# Reading the interface of a minibinder against RimM

The target is the bacterial ribosome maturation factor RimM, possibly a single domain of it.

Target sequence: MRCHRLKLGKPIHPIAKVTAISGFNGDVRLKPLSRYFDEYIGGVGLTIGSNPENSKSVSIQFVTGQGKRRRFKFHGINTQKTAEDIVGKTVYVETSNDANINMISKNLIDYKVVNELGDFIGNLIDVMWLPNNDAYIINNGEKEFLIPIIPEVIKCLDHKEQKIIIKMMDGLLD

Starting binder, 63 residues: GMSEAMLRWLAFLGEQLEFAMKQIREDEGSDEFFEKEDKEDLAMYQRRADIVKKQYARIKAKN

A model of the two together, with the target as the first chain:
């Protein structure tokens, strides 16, 4: 099988959105936009802004709380007012390892899903991240269904054609 | 086979979604903005859980 869709993504990837302020000392809430959020958020190469071109470098000073209730303190954002200025903005990471990120990225939403014969199956409407296996959520116009993102099921990811080729399985759409 | 693996996978997903919803319902720190985000997350997880249940039933009925 030859599926050479080694599409180079941009070196800058969205990993979180600032959703709210928290407290009075500059802490904010972040909603992850990438499965790899936890890997990247504590490191280097982060920027924040309305888009990649208008973003500035940032780094995490500390994190308090656990799970979804975490509060994130960025260096230099020390007041409620300065935290308010970044609500609604996106945190980006600069990375060259974008093959795996692209496979499970929400940038894939609206790709066509077809079987190995090219027959239309549906459109990708969401990517669900989970501890063991991630999933695509697909809508065929009548119903929504999930498929696991594993080599037995996902045969090709074609960014040029915005297409995902899958192996159909019994009972999936019946 | 593949159908059995899919059913096990869907059952596991259902459990993970229920656990996520339970964590949201049990969390503290209930300011107004925090409660809005929690309601949105609960609705999303509930919708996903419903899809999982329907798909499980379809595959189960086929096999």
């Amino acid at each position: 099988m030859r599926c050479h869709r080694l599409k180079l993504g941009k070196p800058i990837h969205p990993i979180a959105k600032v959703t709210a302020i928290s407290g009075f000392n500059g802490d904010v809430r972040l909603k992850p936009l990438s499965r790899y959020f936890d890997e990247y958020i504590g490191g280097v190469g982060l920027t924040i802004g309305s888009n990649p071109e208008n973003s500035k470098s940032v780094s995490i000073q500390f994190v308090t709380g656990q799970g979804k209730r975490r509060r994130f303190k960025f260096h230099g954002i020390n007041t409620q007012k300065t935290a308010e200025d970044i609500v609604g903005k996106t945190v980006y990471v600069e990375t060259s390892n974008d093959a795996n990120i692209n496979m499970i990225s929400k940038n894939l939403i609206d790709y066509k899903v077809v079987n190995e014969l090219g027959d239309f199956i549906g459109n990708l409407i969401d990517v669900m991240w989970l501890p063991n296996n991630d999933a695509y959520i697909i809508n065929n116009g009548e119903k929504e269904f999930l498929i696991p993102i594993i080599p037995e099921v996902i045969k090709c990811l074609d960014h040029k054609e915005q297409k995902i080729i899958i192996k159909m399985m019994d009972g999936l759409l019946d | 086979g593949m159908s059995e693996a899919m059913l096990r996978w869907l059952a596991f997903l259902g459990e993970q979604l229920e656990f996520a919803m339970k964590q949201i319902r049990e969390d503290e720190g209930s300011d107004e903005f925090f409660e809005k985000e929690d309601k949105e997350d609960l609705a999303m997880y509930q919708r996903r859980a419903d899809i999982v249940k329907k798909q499980y039933a379809r595959i189960k009925a086929k096999n």

The binder has two helices joined by a loop. They lie across a largely hydrophobic target surface that includes M128, L130, L146 and P148, while the start of helix 2 meets the target's basic R29 and R69.

All structures and binding outcomes here come from computation, not measurement. Each step makes two swaps in the best design so far and is judged against it.

## Step 1: D41H and I51R

What happens when helix 2 takes D41H and I51R?

Result: A predicted loss, so the starting design stays. R51 forms a salt bridge with target E144 but gives up the packing of I51 against target L146. Position 41 has little contact before or after. The new charge pair may not repay the missing hydrophobic contact.

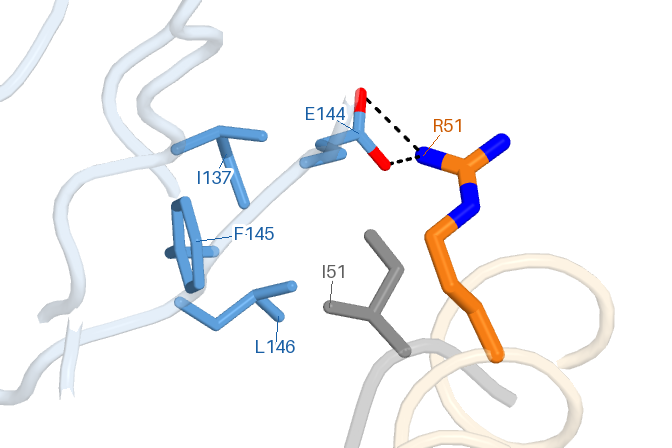
I51R beside target E144 and L146, with the old side chain gray, the new one orange and target residues blue. Only one of the repeated predictions is pictured each time, with dashes for its possible hydrogen bonds; the text follows the consensus of the predictions, so the two can differ.

## Step 2: M2S and S30D

How does the binder fare with M2S in helix 1 and S30D in the loop?

Result: The pair brings a predicted gain and is carried forward. Position 2 trades packing against target M169 for a hydrogen bond to target D170. D30 forms a salt bridge with target R71, where serine had no lasting partner. Either polar contact could be responsible.

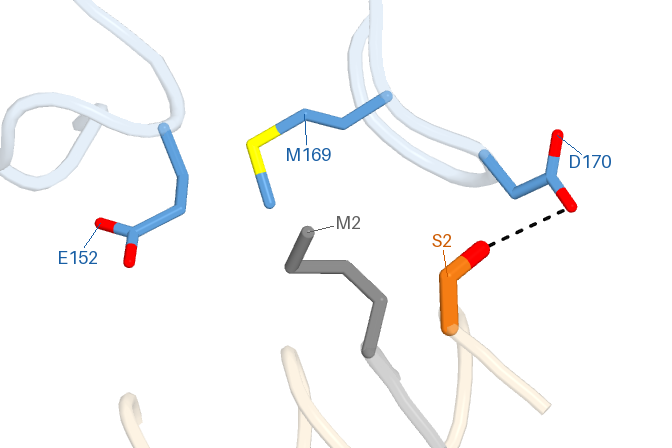
M2S near target E152, M169 and D170.

## Step 3: Q16S and F34Y

What follows from Q16S in helix 1 and F34Y in helix 2?

Result: Little predicted change, and neither swap is kept. S16 still touches target L130 but lacks the glutamine's hydrogen bonds to target N133 and the P131 backbone. The ring at 34 moves from target R29 and R69 to T19. The old contacts may be dispensable, or offset by new ones from binder Y45 and R58.

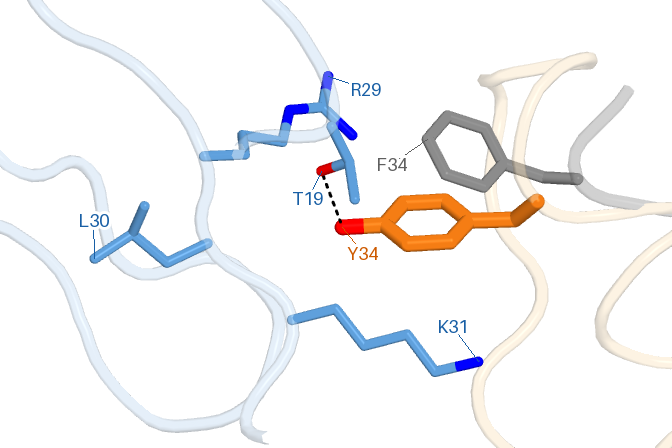
F34Y near target T19, R29 and K31, with the old binder laid onto the new pose.

## Step 4: L17H and F34M

Do L17H in helix 1 and F34M in helix 2 make a difference?

Result: They give a predicted loss and are dropped. M34 lets go of target R29 and R69. H17 stays against target L130, but binder L13 and Q16 lose nearby packing. A polar ring may suit this hydrophobic patch poorly, though its effect is not isolated.

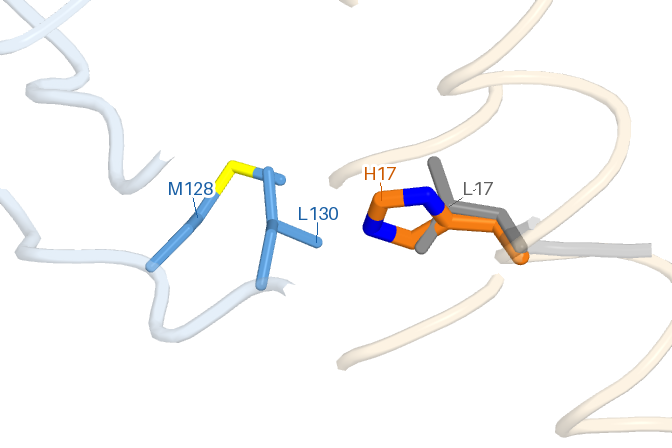
L17H beside target M128 and L130.

## Step 5: D27Y and D31E

What if the loop carries D27Y and D31E?

Result: A large predicted loss rules the pair out. Beforehand, D27 and D31 form salt bridges with target R69 and R29, respectively. The variant cannot be placed reliably on the target, so disrupted charge pairing is only a plausible explanation.

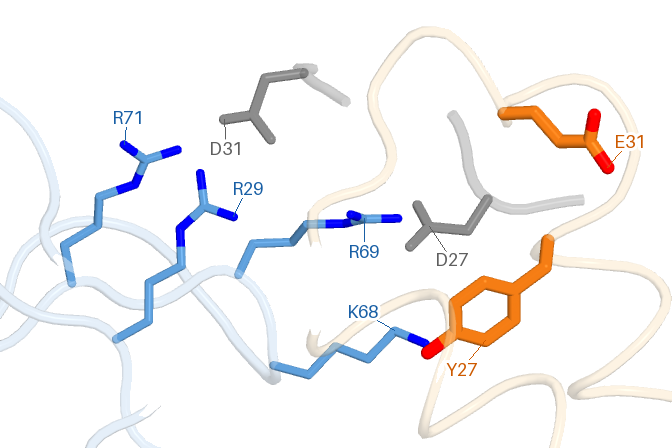
D27Y and D31E near target R29 and R69, with the variant laid onto the earlier design's pose.

## Step 6: D38T and Y45F

How does helix 2 respond to D38T and Y45F?

Result: The prediction is about level, and the best design so far stands. T38 gives up a salt bridge with target K68, while either ring at 45 only grazes target L130. That bridge appears not to be essential.

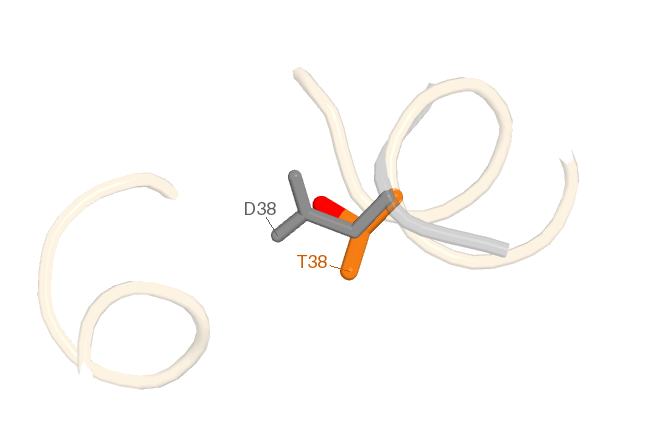
D38T with the old binder laid onto the new pose and no target residue close enough to draw.

## Step 7: F34T and K62N

What do F34T and K62N, at opposite ends of helix 2, do together?

Result: A predicted gain, and both are kept. N62 stays against target D174 and adds a hydrogen bond to its backbone. T34 only brushes target R29 and R69, where phenylalanine packed. The new bond may help, and a large side chain at 34 seems unnecessary.

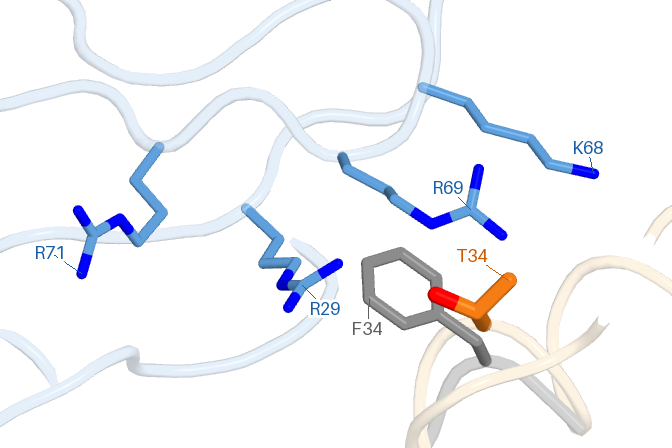
F34T near target R29, K68, R69 and R71.

## Step 8: Q16I and D30S

Where do Q16I in helix 1 and D30S in the loop lead?

Result: To a large predicted loss, so both are discarded. I16 rests against target L130 and P131 without the glutamine's hydrogen bonds. S30 loses the aspartate's salt bridge, by now made with target R69. Since step 3 tolerates losing those hydrogen bonds, the missing charge is the likelier cause, although isoleucine may have its own cost.

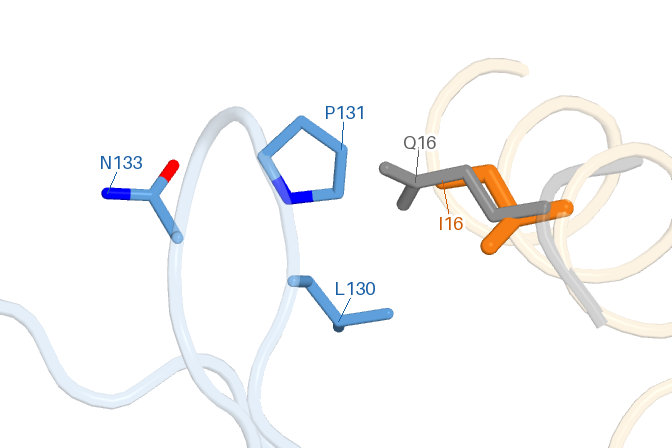
Q16I beside target L130, P131 and N133.

## Step 9: D31E and F33R

What comes of pairing D31E in the loop with F33R in helix 2?

Result: The variant shows a predicted loss and is set aside. E31 keeps the charge but loses the salt bridge to target R29, suggesting that length matters. R33 replaces packing against target A20 with a positive charge near target K31, which probably repels it.

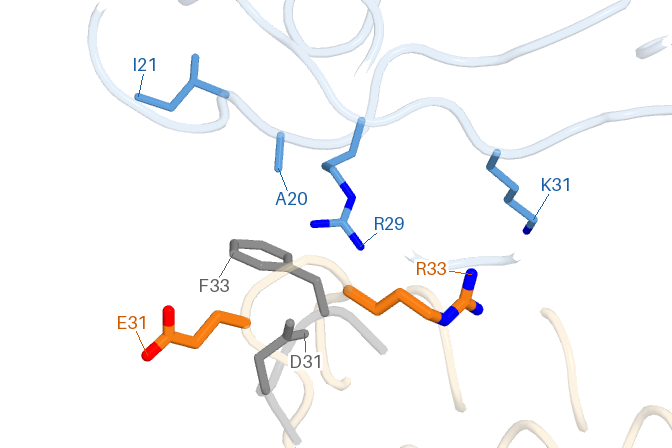
F33R and D31E near target A20, R29 and K31.

## Step 10: F33L and I59T

How do F33L and I59T in helix 2 affect the design?

Result: Predicted binding is about the same, and neither is adopted. L33 lies against target R29 instead of A20, while T59 retains only a faint touch on target G171. Position 33 apparently does not need an aromatic ring.

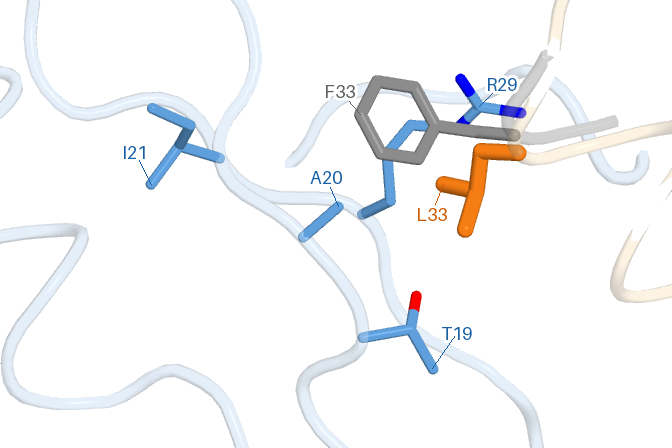
F33L near target T19, A20 and R29.

## Step 11: F33R and Q55F

What is the effect of F33R with Q55F, both in helix 2?

Result: The predicted loss is large, and both are dropped. R33 again sits near a positive charge, this time target R29. F55 shifts from target F145 and L146 to G171 and L172, and its ring cannot replace the glutamine's hydrogen bond to the L146 backbone. Binder W9 and L13 also lose some packing. Both swaps may contribute.

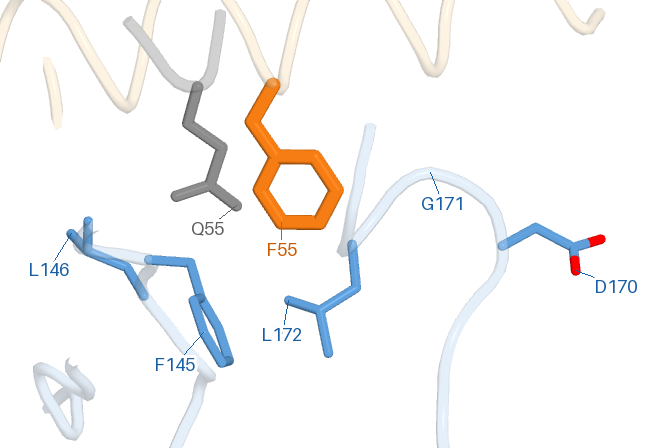
Q55F among target F145, L146, G171 and L172.

## Step 12: D31N and V52W

How does the design do with D31N in the loop and V52W in helix 2?

Result: It takes a predicted loss, so neither stays. Neutral N31 loses the salt bridge to target R29. W52 hardly meets target L146, against which valine packed, and the binder shifts, rearranging the contacts of helix 1. Tryptophan may be too bulky here.

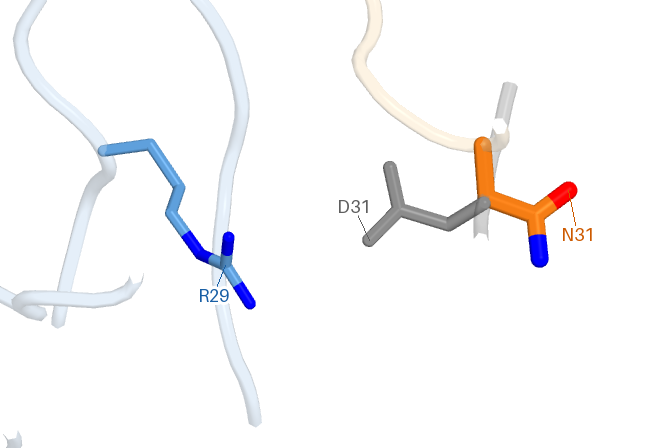
D31N near target R29.

## Step 13: E40Q and N62D

What changes when helix 2 carries E40Q and N62D?

Result: A large predicted loss follows, and the pair is rejected. Position 40 only skims target K31 either way. D62 loses the hydrogen bond to the backbone of target D174, plausibly because the two acids repel. Farther off, binder D30 loses its salt bridge to target R69.

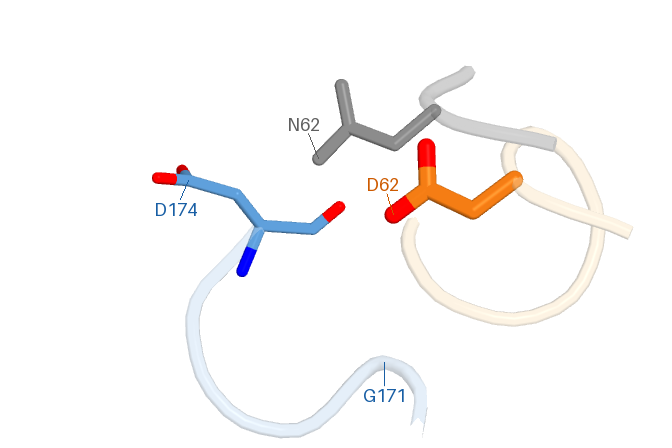
N62D near target G171 and D174.

## Step 14: L17Y and G29S

What about L17Y in helix 1 with G29S in the loop?

Result: Neither is kept, as the pair gives a large predicted loss. Y17 reaches target M128 as well as L130, but binder L13 loses M128 and binder W9 loses its hydrogen bond to target N133. S29 loses a faint contact with target R69. The ring may crowd its neighbours, or the loop may need glycine's flexibility.

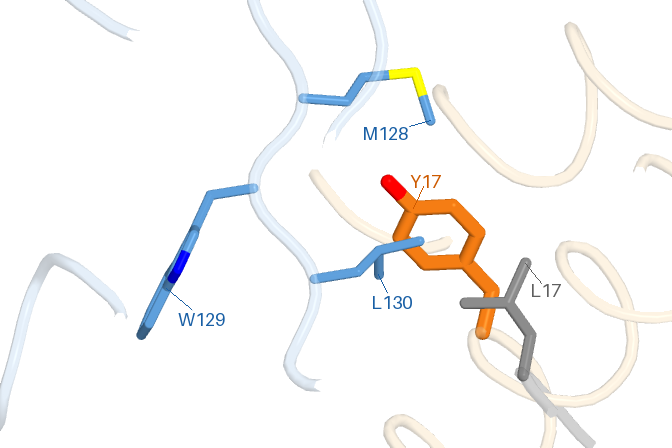
L17Y beside target M128, W129 and L130.

## Step 15: Q23E and E28K

How do Q23E in helix 1 and E28K in the loop play out?

Result: They yield a predicted gain and are carried forward. Position 23 has no stable target contact either way, and the backbone at 28 keeps its hydrogen bond to target R69. Binder D27 adds a backbone hydrogen bond to target K68, but the swapped residues' own contacts do not explain the gain.

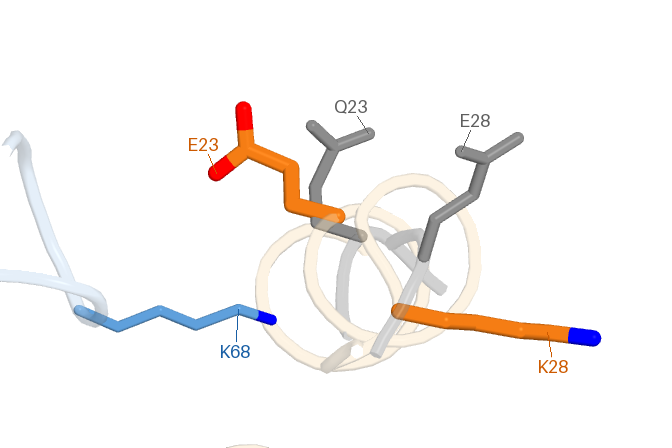
E28K and Q23E, shown with target K68.

## Step 16: D38K and Q55M

What do D38K and Q55M bring to helix 2?

Result: A large predicted loss, so neither is retained. K38 loses the salt bridge to target K68 and adds positive charge by a basic patch. M55 lies against target F145 and L146 but lacks the hydrogen bond to the L146 backbone. As in step 11, packing seems a poor substitute for that bond, though neither swap is tested alone.

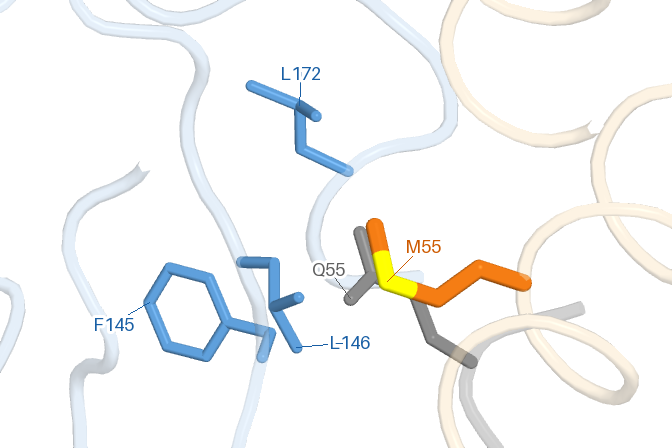
Q55M beside target F145, L146 and L172.

## The best design

The design from step 15 ranks highest, with a large predicted gain over the start and a confidently modelled interface. It carries M2S, Q23E, E28K, S30D, F34T and K62N.

Final sequence: GSSEAMLRWLAFLGEQLEFAMKEIREDKGDDEFTEKEDKEDLAMYQRRADIVKKQYARIKANN

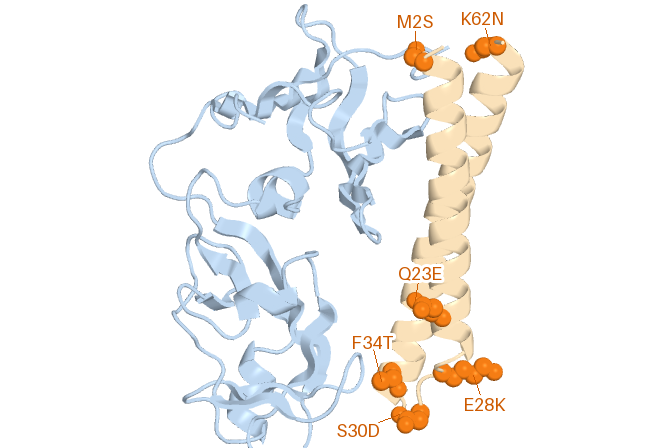
The final complex, with the target pale blue, the binder pale orange and side chains that differ from the start as orange spheres.

## What this target wants from a binder

The predictions favor hydrophobic side chains over the target surface around M128, L130 and L146. Binder W9 and L13, never swapped, pack there alongside L17, I51 and V52. At those last three positions, aliphatic residues appear preferable to charged or aromatic ones.

They also favor aspartates at binder positions 27, 30 and 31, facing target R69 and R29, and glutamine at binder position 55 to bond with the target backbone. Binder S2 and N62 accompany gains, though N62 has no steady contact in the final model. Binder position 33 accepts phenylalanine or leucine, and 34 can be small.

Because swaps come in pairs, the warnings are inferences. In the binder, avoid positive charge at 33 or 38, an acid at 62, a longer or neutral residue at 31, and a hydrophobic replacement at 55.